# Side-chain replacements in a minibinder against a Streptomyces acyl carrier protein

The starting design is a 77-residue minibinder that lays two helices and their connecting loop against a largely helical face of its target, an acyl carrier protein from Streptomyces.

Target sequence: MFRRNKIESKNESNGESASEAGPVTEEAIRGWMVDYLQNKLSVDPSQVDTTRSFEDYGLDSRAGIQMCGKLEKFVELRLSPALLYEHSSIDAVATHLGQRLSEESSH

Starting binder sequence: SNAEKKARRKLYRRMKRDEKDVKQFIKDLEKALATGNYAAVLDDADELGDPEAHVKYLIRMAKEMLAYLKKLIKLVQ

In silico complex, binder last:
Amino acid sequence: MFRRNKIESKNESNGESASEAGPVTEEAIRGWMVDYLQNKLSVDPSQVDTTRSFEDYGLDSRAGIQMCGKLEKFVELRLSPALLYEHSSIDAVATHLGQRLSEESSH
Amino acid sequence: SNAEKKARRKLYRRMKRDEKDVKQFIKDLEKALATGNYAAVLDDADELGDPEAHVKYLIRMAKEMLAYLKKLIKLVQ
Repeated sequence: MFRRNKIESKNESNGESASEAGPVTEEAIRGWMVDYLQNKLSVDPSQVDTTRSFEDYGLDSRAGIQMCGKLEKFVELRLSPALLYEHSSIDAVATHLGQRLSEESSH
Repeated sequence: SNAEKKARRKLYRRMKRDEKDVKQFIKDLEKALATGNYAAVLDDADELGDPEAHVKYLIRMAKEMLAYLKKLIKLVQ
């Protein structure tokens, strides 16, 4: 997924890459997830710890499934809802998906 | 060891709670689909181009999660 008729390079991670930007990076995924949790759980920015488990944040199964559905659109990969059981923190998910995206773009 | 048994029991309880929650979420999603009331399960229903398709998609994900949880529960039991 590259240029989608958009020519923008920024440090913003709240927009999607549309046909011009490079692939979604690990750091973009981390930023997206931090932003998602802040907005959905009203977590104080100073309290966002990307090593903390989703369980410790109180993320329930319904919220996890909804987050995976939105994240799938952001990374443009099919995601399993089991993702958050297998990778229990923002950092773990971002590292995993960043590696997976890197491997798939080398096709 | 006693610590391992305690951790296993805690994991089992968590998975059973999650199974119940996912079952309820599926019911809520299916009701939303049947009634056309997508805002009941989507906080951004009015921003989606096709909220019905998104609800159908979430049903599929939730059913996959339920199958996964059932497998894990058997392994931990």

On binder helix 1, F25 lies across target R62, I65 and Q66, while D18 hydrogen-bonds to target S61 and Y85. On helix 2, M61 and M65 together cover target I65, C68, G69, P81 and Y85. Salt bridges link binder R14, D28, D43, D44 and E64 to target E55, R62, K40, K70 and R78, respectively.

Each variant is made from the running best, initially the starting design, and compared with it. All structures and effects on binding come from computation, not from experiment.

## V22→M

Binder V22, on helix 1, rests against target I65. Methionine here is predicted to leave binding about the same and is not kept. It retains I65 and reaches target S61, as does the packing of binder D18, but the wider coverage appears to add little.

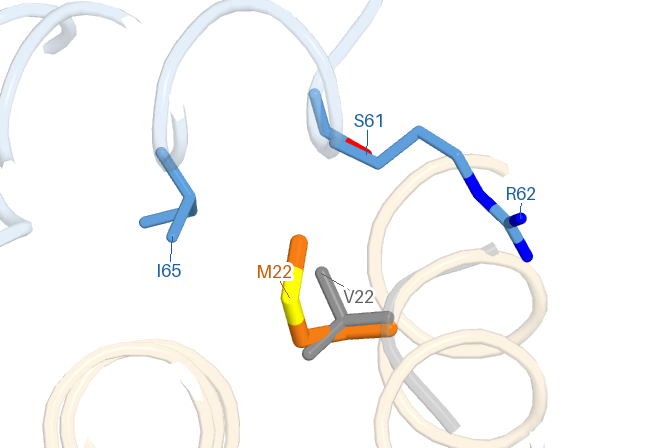
V22→M near target S61, R62 and I65, with the old side chain in gray, the new one in orange and target residues in blue. In every panel, a dashed line is a polar contact in that particular model; the text follows the consensus of the predictions, so the two can differ.

## G49→E + Q77→N

Neither G49, in the binder's connecting loop, nor Q77, at its C-terminus, has a persistent contact with the target. The pair is expected neither to help nor to hurt, and the starting design stays. The new residues also lack lasting partners, which probably explains the indifference.

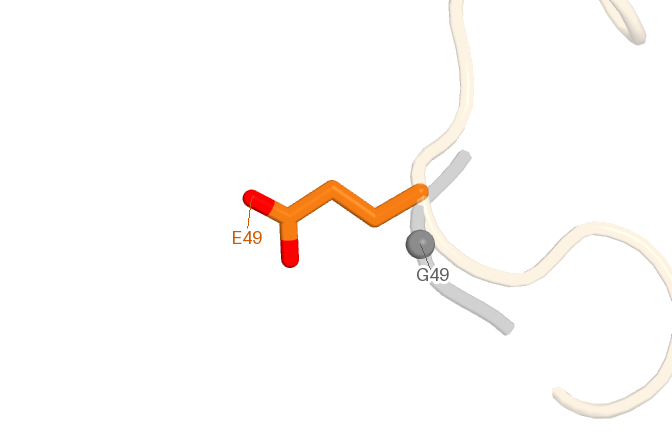
G49→E, with no target residue near enough to be drawn.

## D44→W + Y68→M

In the binder loop, D44 forms a salt bridge with target K70, and on helix 2, Y68 lies against target A82 and Y85. Replacing both is predicted to destabilize the complex, so the variant is dropped.

W44 leans on target K40 and gives up the salt bridge, while M68 keeps A82 but loses Y85. A new contact between binder A62 and target I65 does not compensate. The cost may come from the lost charge pair, the lost aromatic contact or both.

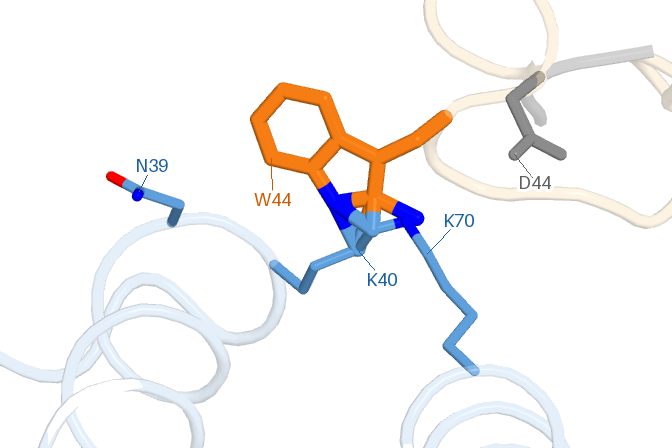
D44→W with target N39, K40 and K70.

## R14→W

R14, on binder helix 1, lies along target E55 and pairs with its negative charge. Tryptophan is expected to hurt binding, and arginine is retained. The indole still touches E55 but cannot form a salt bridge, suggesting that bulk is a poor substitute for a complementary charge here.

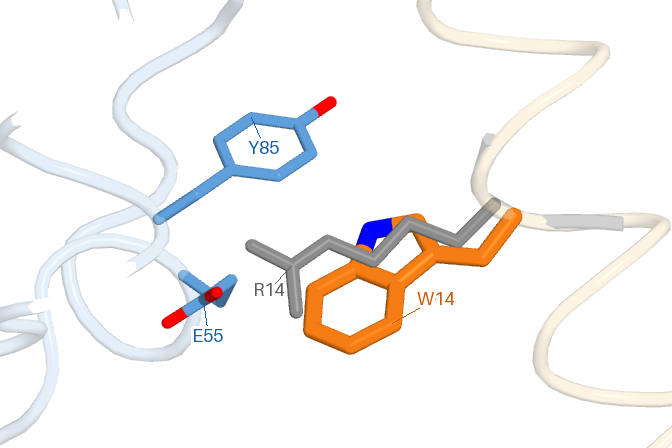
R14→W beside target E55 and Y85.

## M15→A

Binder M15, on helix 1, sits against target Y85. Shortening it to alanine is predicted to stabilize the complex, and this variant becomes the running best.

A15 only grazes Y85, and binder D18 now fits against target S61. Removing a long, flexible side chain may let the helix settle more comfortably, and alanine itself favors helices, although the contacts alone do not establish the cause.

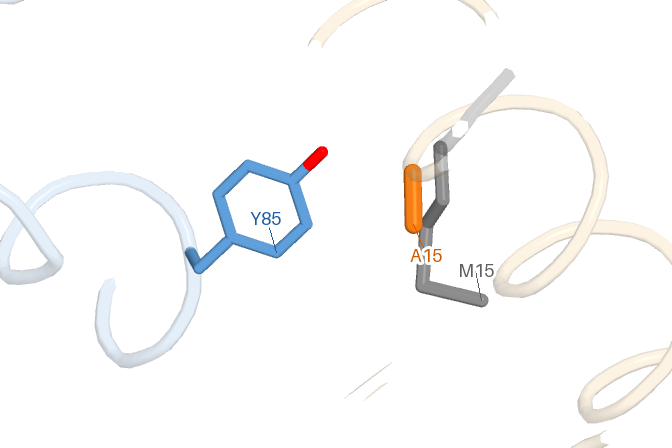
M15→A next to target Y85.

## L48→F + L72→F

Binder loop residue L48 has only a glancing contact with target K70, whereas L72, on helix 2, rests on target Y85. Predicted binding is essentially unchanged with the two phenylalanines, and neither is carried forward. F48 skims target K70 and K73, and F72 stays on Y85. Binder D18 exchanges its packing against target S61 for a hydrogen bond. The rings seem merely to reproduce what the leucines do.

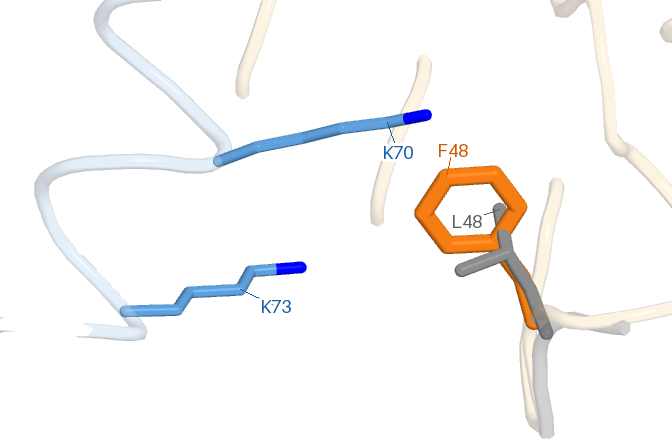
L48→F with target K70 and K73.

## D18→S

In the running best, D18 on helix 1 touches target S61 and Y85 and hydrogen-bonds to the latter. Serine makes no appreciable difference to the modelled stability, so aspartate stays. S18 hydrogen-bonds to both residues and still lies against Y85, while binder Y57 gains a hydrogen bond to the backbone of target G69. A small polar group apparently suffices without the negative charge.

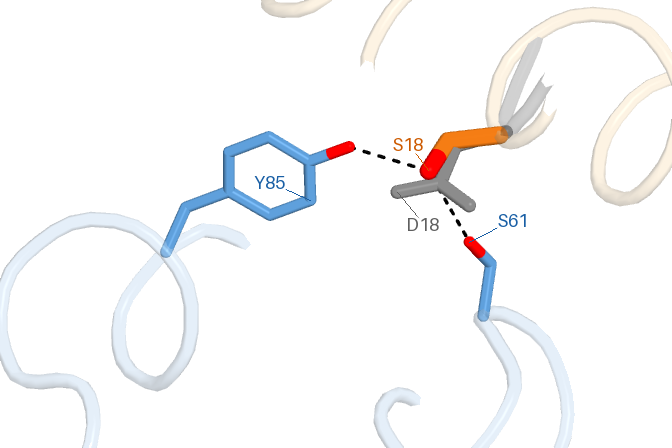
D18→S with target S61 and Y85.

## H54→F

H54, on binder helix 2, scarcely reaches target K70. Its replacement by phenylalanine is expected to be neutral and is not adopted. F54 settles against target G69 and K70, and binder L58 meets target I65. However, binder V41 loses its backbone hydrogen bond to target Q66, and binder Y57 leaves G69, so gains and losses may cancel.

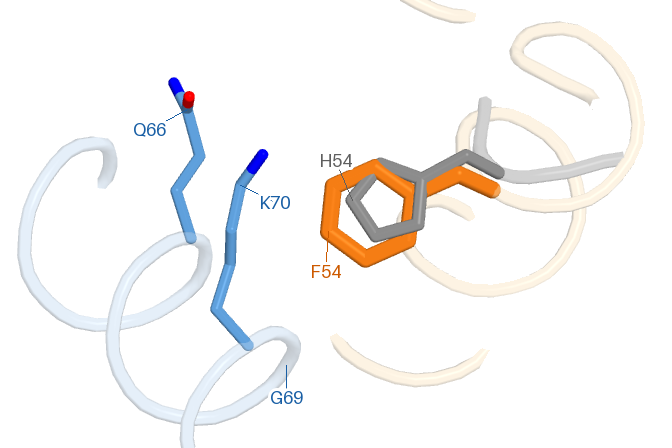
H54→F near target Q66, G69 and K70.

## M65→L

From helix 2, binder M65 contacts target I65, P81, A82 and Y85 in the running best. The complex is predicted to be about as stable with leucine, and methionine remains. L65 keeps all these partners except A82, consistent with a nonpolar patch that accepts either side chain.

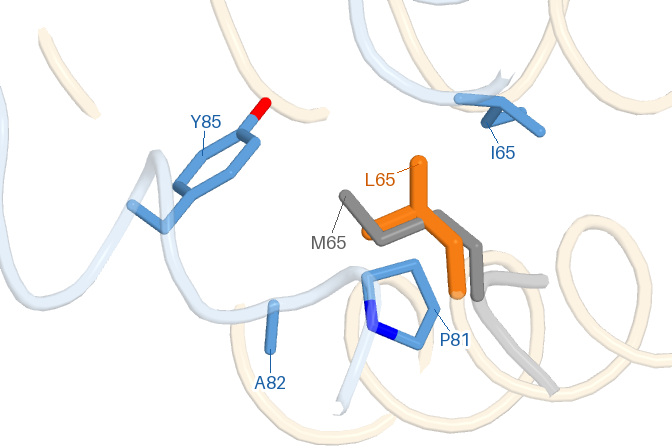
M65→L among target I65, P81, A82 and Y85.

## E64→K

In the model of the running best, E64 on helix 2 lies against target P81, without its initial salt bridge to target R78. Reversing the charge is expected to have little effect, and the replacement is set aside. K64 also touches P81, presumably through the aliphatic stretch that both side chains offer.

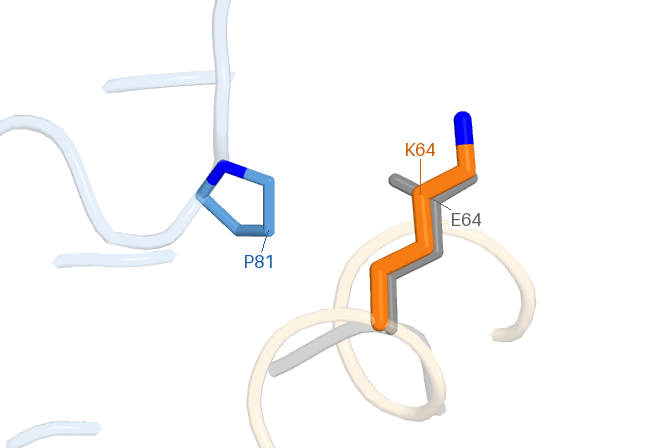
E64→K beside target P81.

## Q24→N

Binder Q24, on helix 1, just brushes target R62. Asparagine leaves predicted binding where it was and is not retained. Its contact with R62 is equally marginal, as suits a peripheral position. The salt bridge from binder E64 to target R78 reappears without evident benefit.

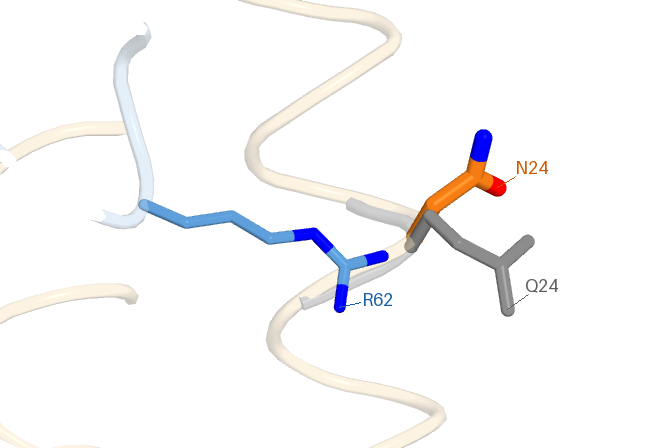
Q24→N near target R62.

## L48→W

Loop residue L48 of the binder, at the fringe of target K70, is here replaced alone. Tryptophan is predicted neither to stabilize nor to destabilize the complex, leaving the running best as it is. The larger ring rests on target K73, but contact with a flexible surface lysine may be worth little.

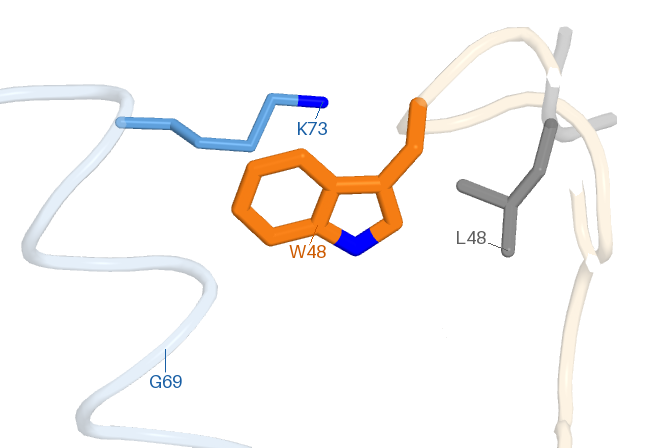
L48→W with target G69 and K73, the old binder superimposed on the new pose.

## L48→D

The same binder leucine, with its faint contact to target K70, becomes an aspartate. No real change in binding is expected, and leucine stays. D48 finds no lasting partner, while K70 switches its salt bridge from binder D44 to D46. The loop thus keeps a charge pair with this lysine, which may account for the tolerance.

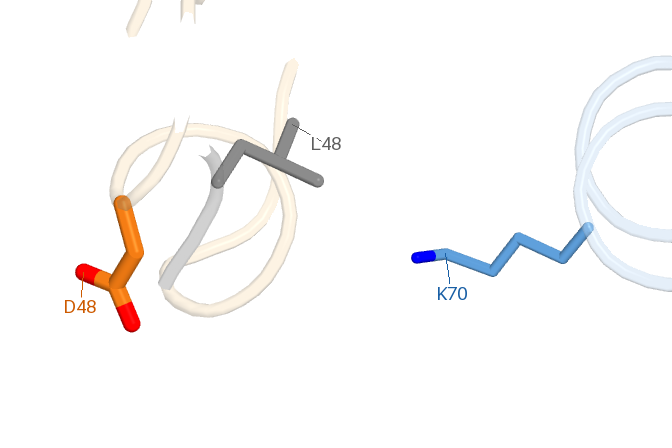
L48→D near target K70.

## V41→L

In the binder loop, V41 hydrogen-bonds through its backbone to target Q66. Computed binding is similar with leucine, which is not carried forward. L41 lacks that bond and only skims target R62, suggesting that the bond is not essential.

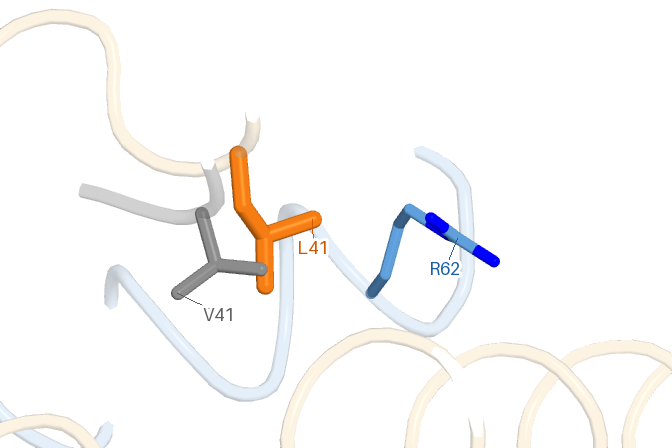
V41→L with target R62.

## D21→L

Binder D21, on helix 1, makes slight contact with target S61 and R62. Leucine is expected neither to help nor to hurt, so the running best stands. L21 lies against target D60. Removing a negative charge near this acidic residue and adding a nonpolar contact are apparently not enough in themselves.

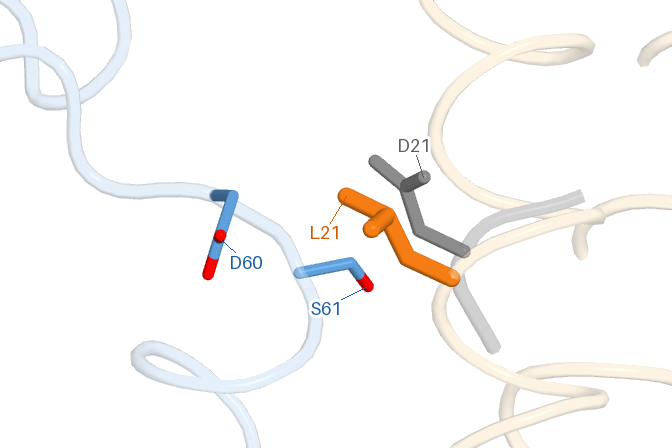
D21→L beside target D60 and S61.

## D21→I + V22→T

Two neighbors on binder helix 1 change together: D21, which grazes target S61 and R62, and V22, which touches target I65. The pair is predicted to stabilize the complex and joins M15→A in the running best.

I21 fits against target D60 and R62, and T22 hydrogen-bonds to S61. Binder D18 also gains hydrogen bonds with S61, involving both backbones as well as the side chains, while binder L58 loses contact with target Q66. The richer polar network around S61 is a plausible cause, perhaps aided by the fit of isoleucine. Neither replacement is tested alone, so the credit belongs to the pair.

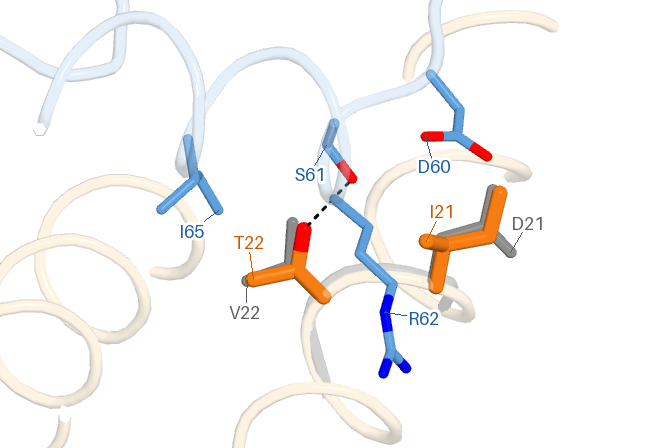
D21→I + V22→T with target D60, S61, R62 and I65.

## Y57→L

Y57, on binder helix 2, lies over target G69 and E72 and hydrogen-bonds to E72. Leucine is expected to help, and it enters the running best.

L57 keeps only the G69 contact, but its neighbors adjust. Binder H54 meets G69, binder M61 reaches E72, and binder R60 hydrogen-bonds to the backbone of target L79, while binder E64 leaves target P81. The smaller side chain may let helix 2 seat more closely, outweighing the lost hydrogen bond.

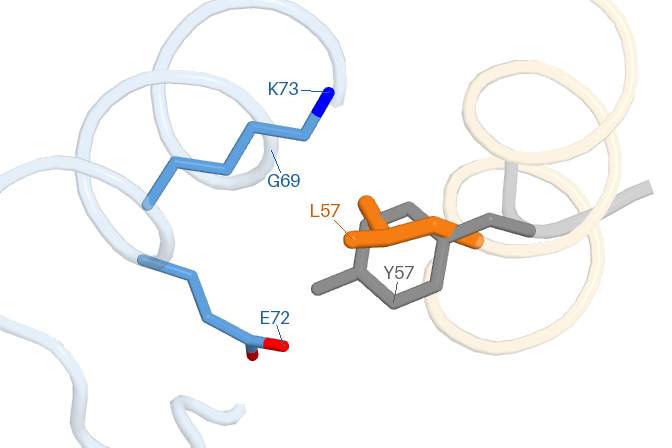
Y57→L with target G69, E72 and K73.

## M15→A + D21→I + V22→T + Y57→L

The overall best design carries these four replacements and is predicted to form a far more stable complex than the starting design.

Final binder sequence: SNAEKKARRKLYRRAKRDEKITKQFIKDLEKALATGNYAAVLDDADELGDPEAHVKLLIRMAKEMLAYLKKLIKLVQ

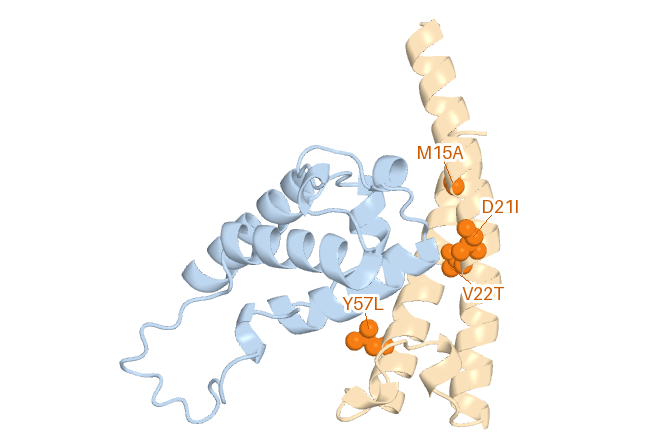
The whole final complex, with the target in pale blue, the binder in pale orange and side chains that differ from the start as orange spheres.

## What the target favors in a binder

The predictions favor a nonpolar core over target I65, C68, G69, P81 and Y85. Binder F25, L58, M61 and M65 supply much of it, with leucine an acceptable alternative at 65. Binder L11, Y68, L69 and L72 surround target Y85 with further aliphatic and aromatic surface. Beside this core, smaller side chains are preferred at two positions: alanine over methionine at 15, and leucine over tyrosine at 57.

Around target S61, the models favor compact hydrogen-bonding groups, namely aspartate or serine at binder position 18, and threonine at 22 together with isoleucine at 21. At the rim, acidic binder residues 28, 43 and 44 pair with target R62, K40 and K70. Not every charge pair appears necessary, since binder position 64 tolerates lysine.

The predictions argue against tryptophan in place of binder R14, although the final model shows that arginine touching target E55 and Y85 without a salt bridge. They also disfavor D44→W combined with Y68→M. Extra bulk at binder positions 22, 48, 54 and 72 brings no expected gain, so the fit of the helices and well-placed polar groups appear to matter more than added surface.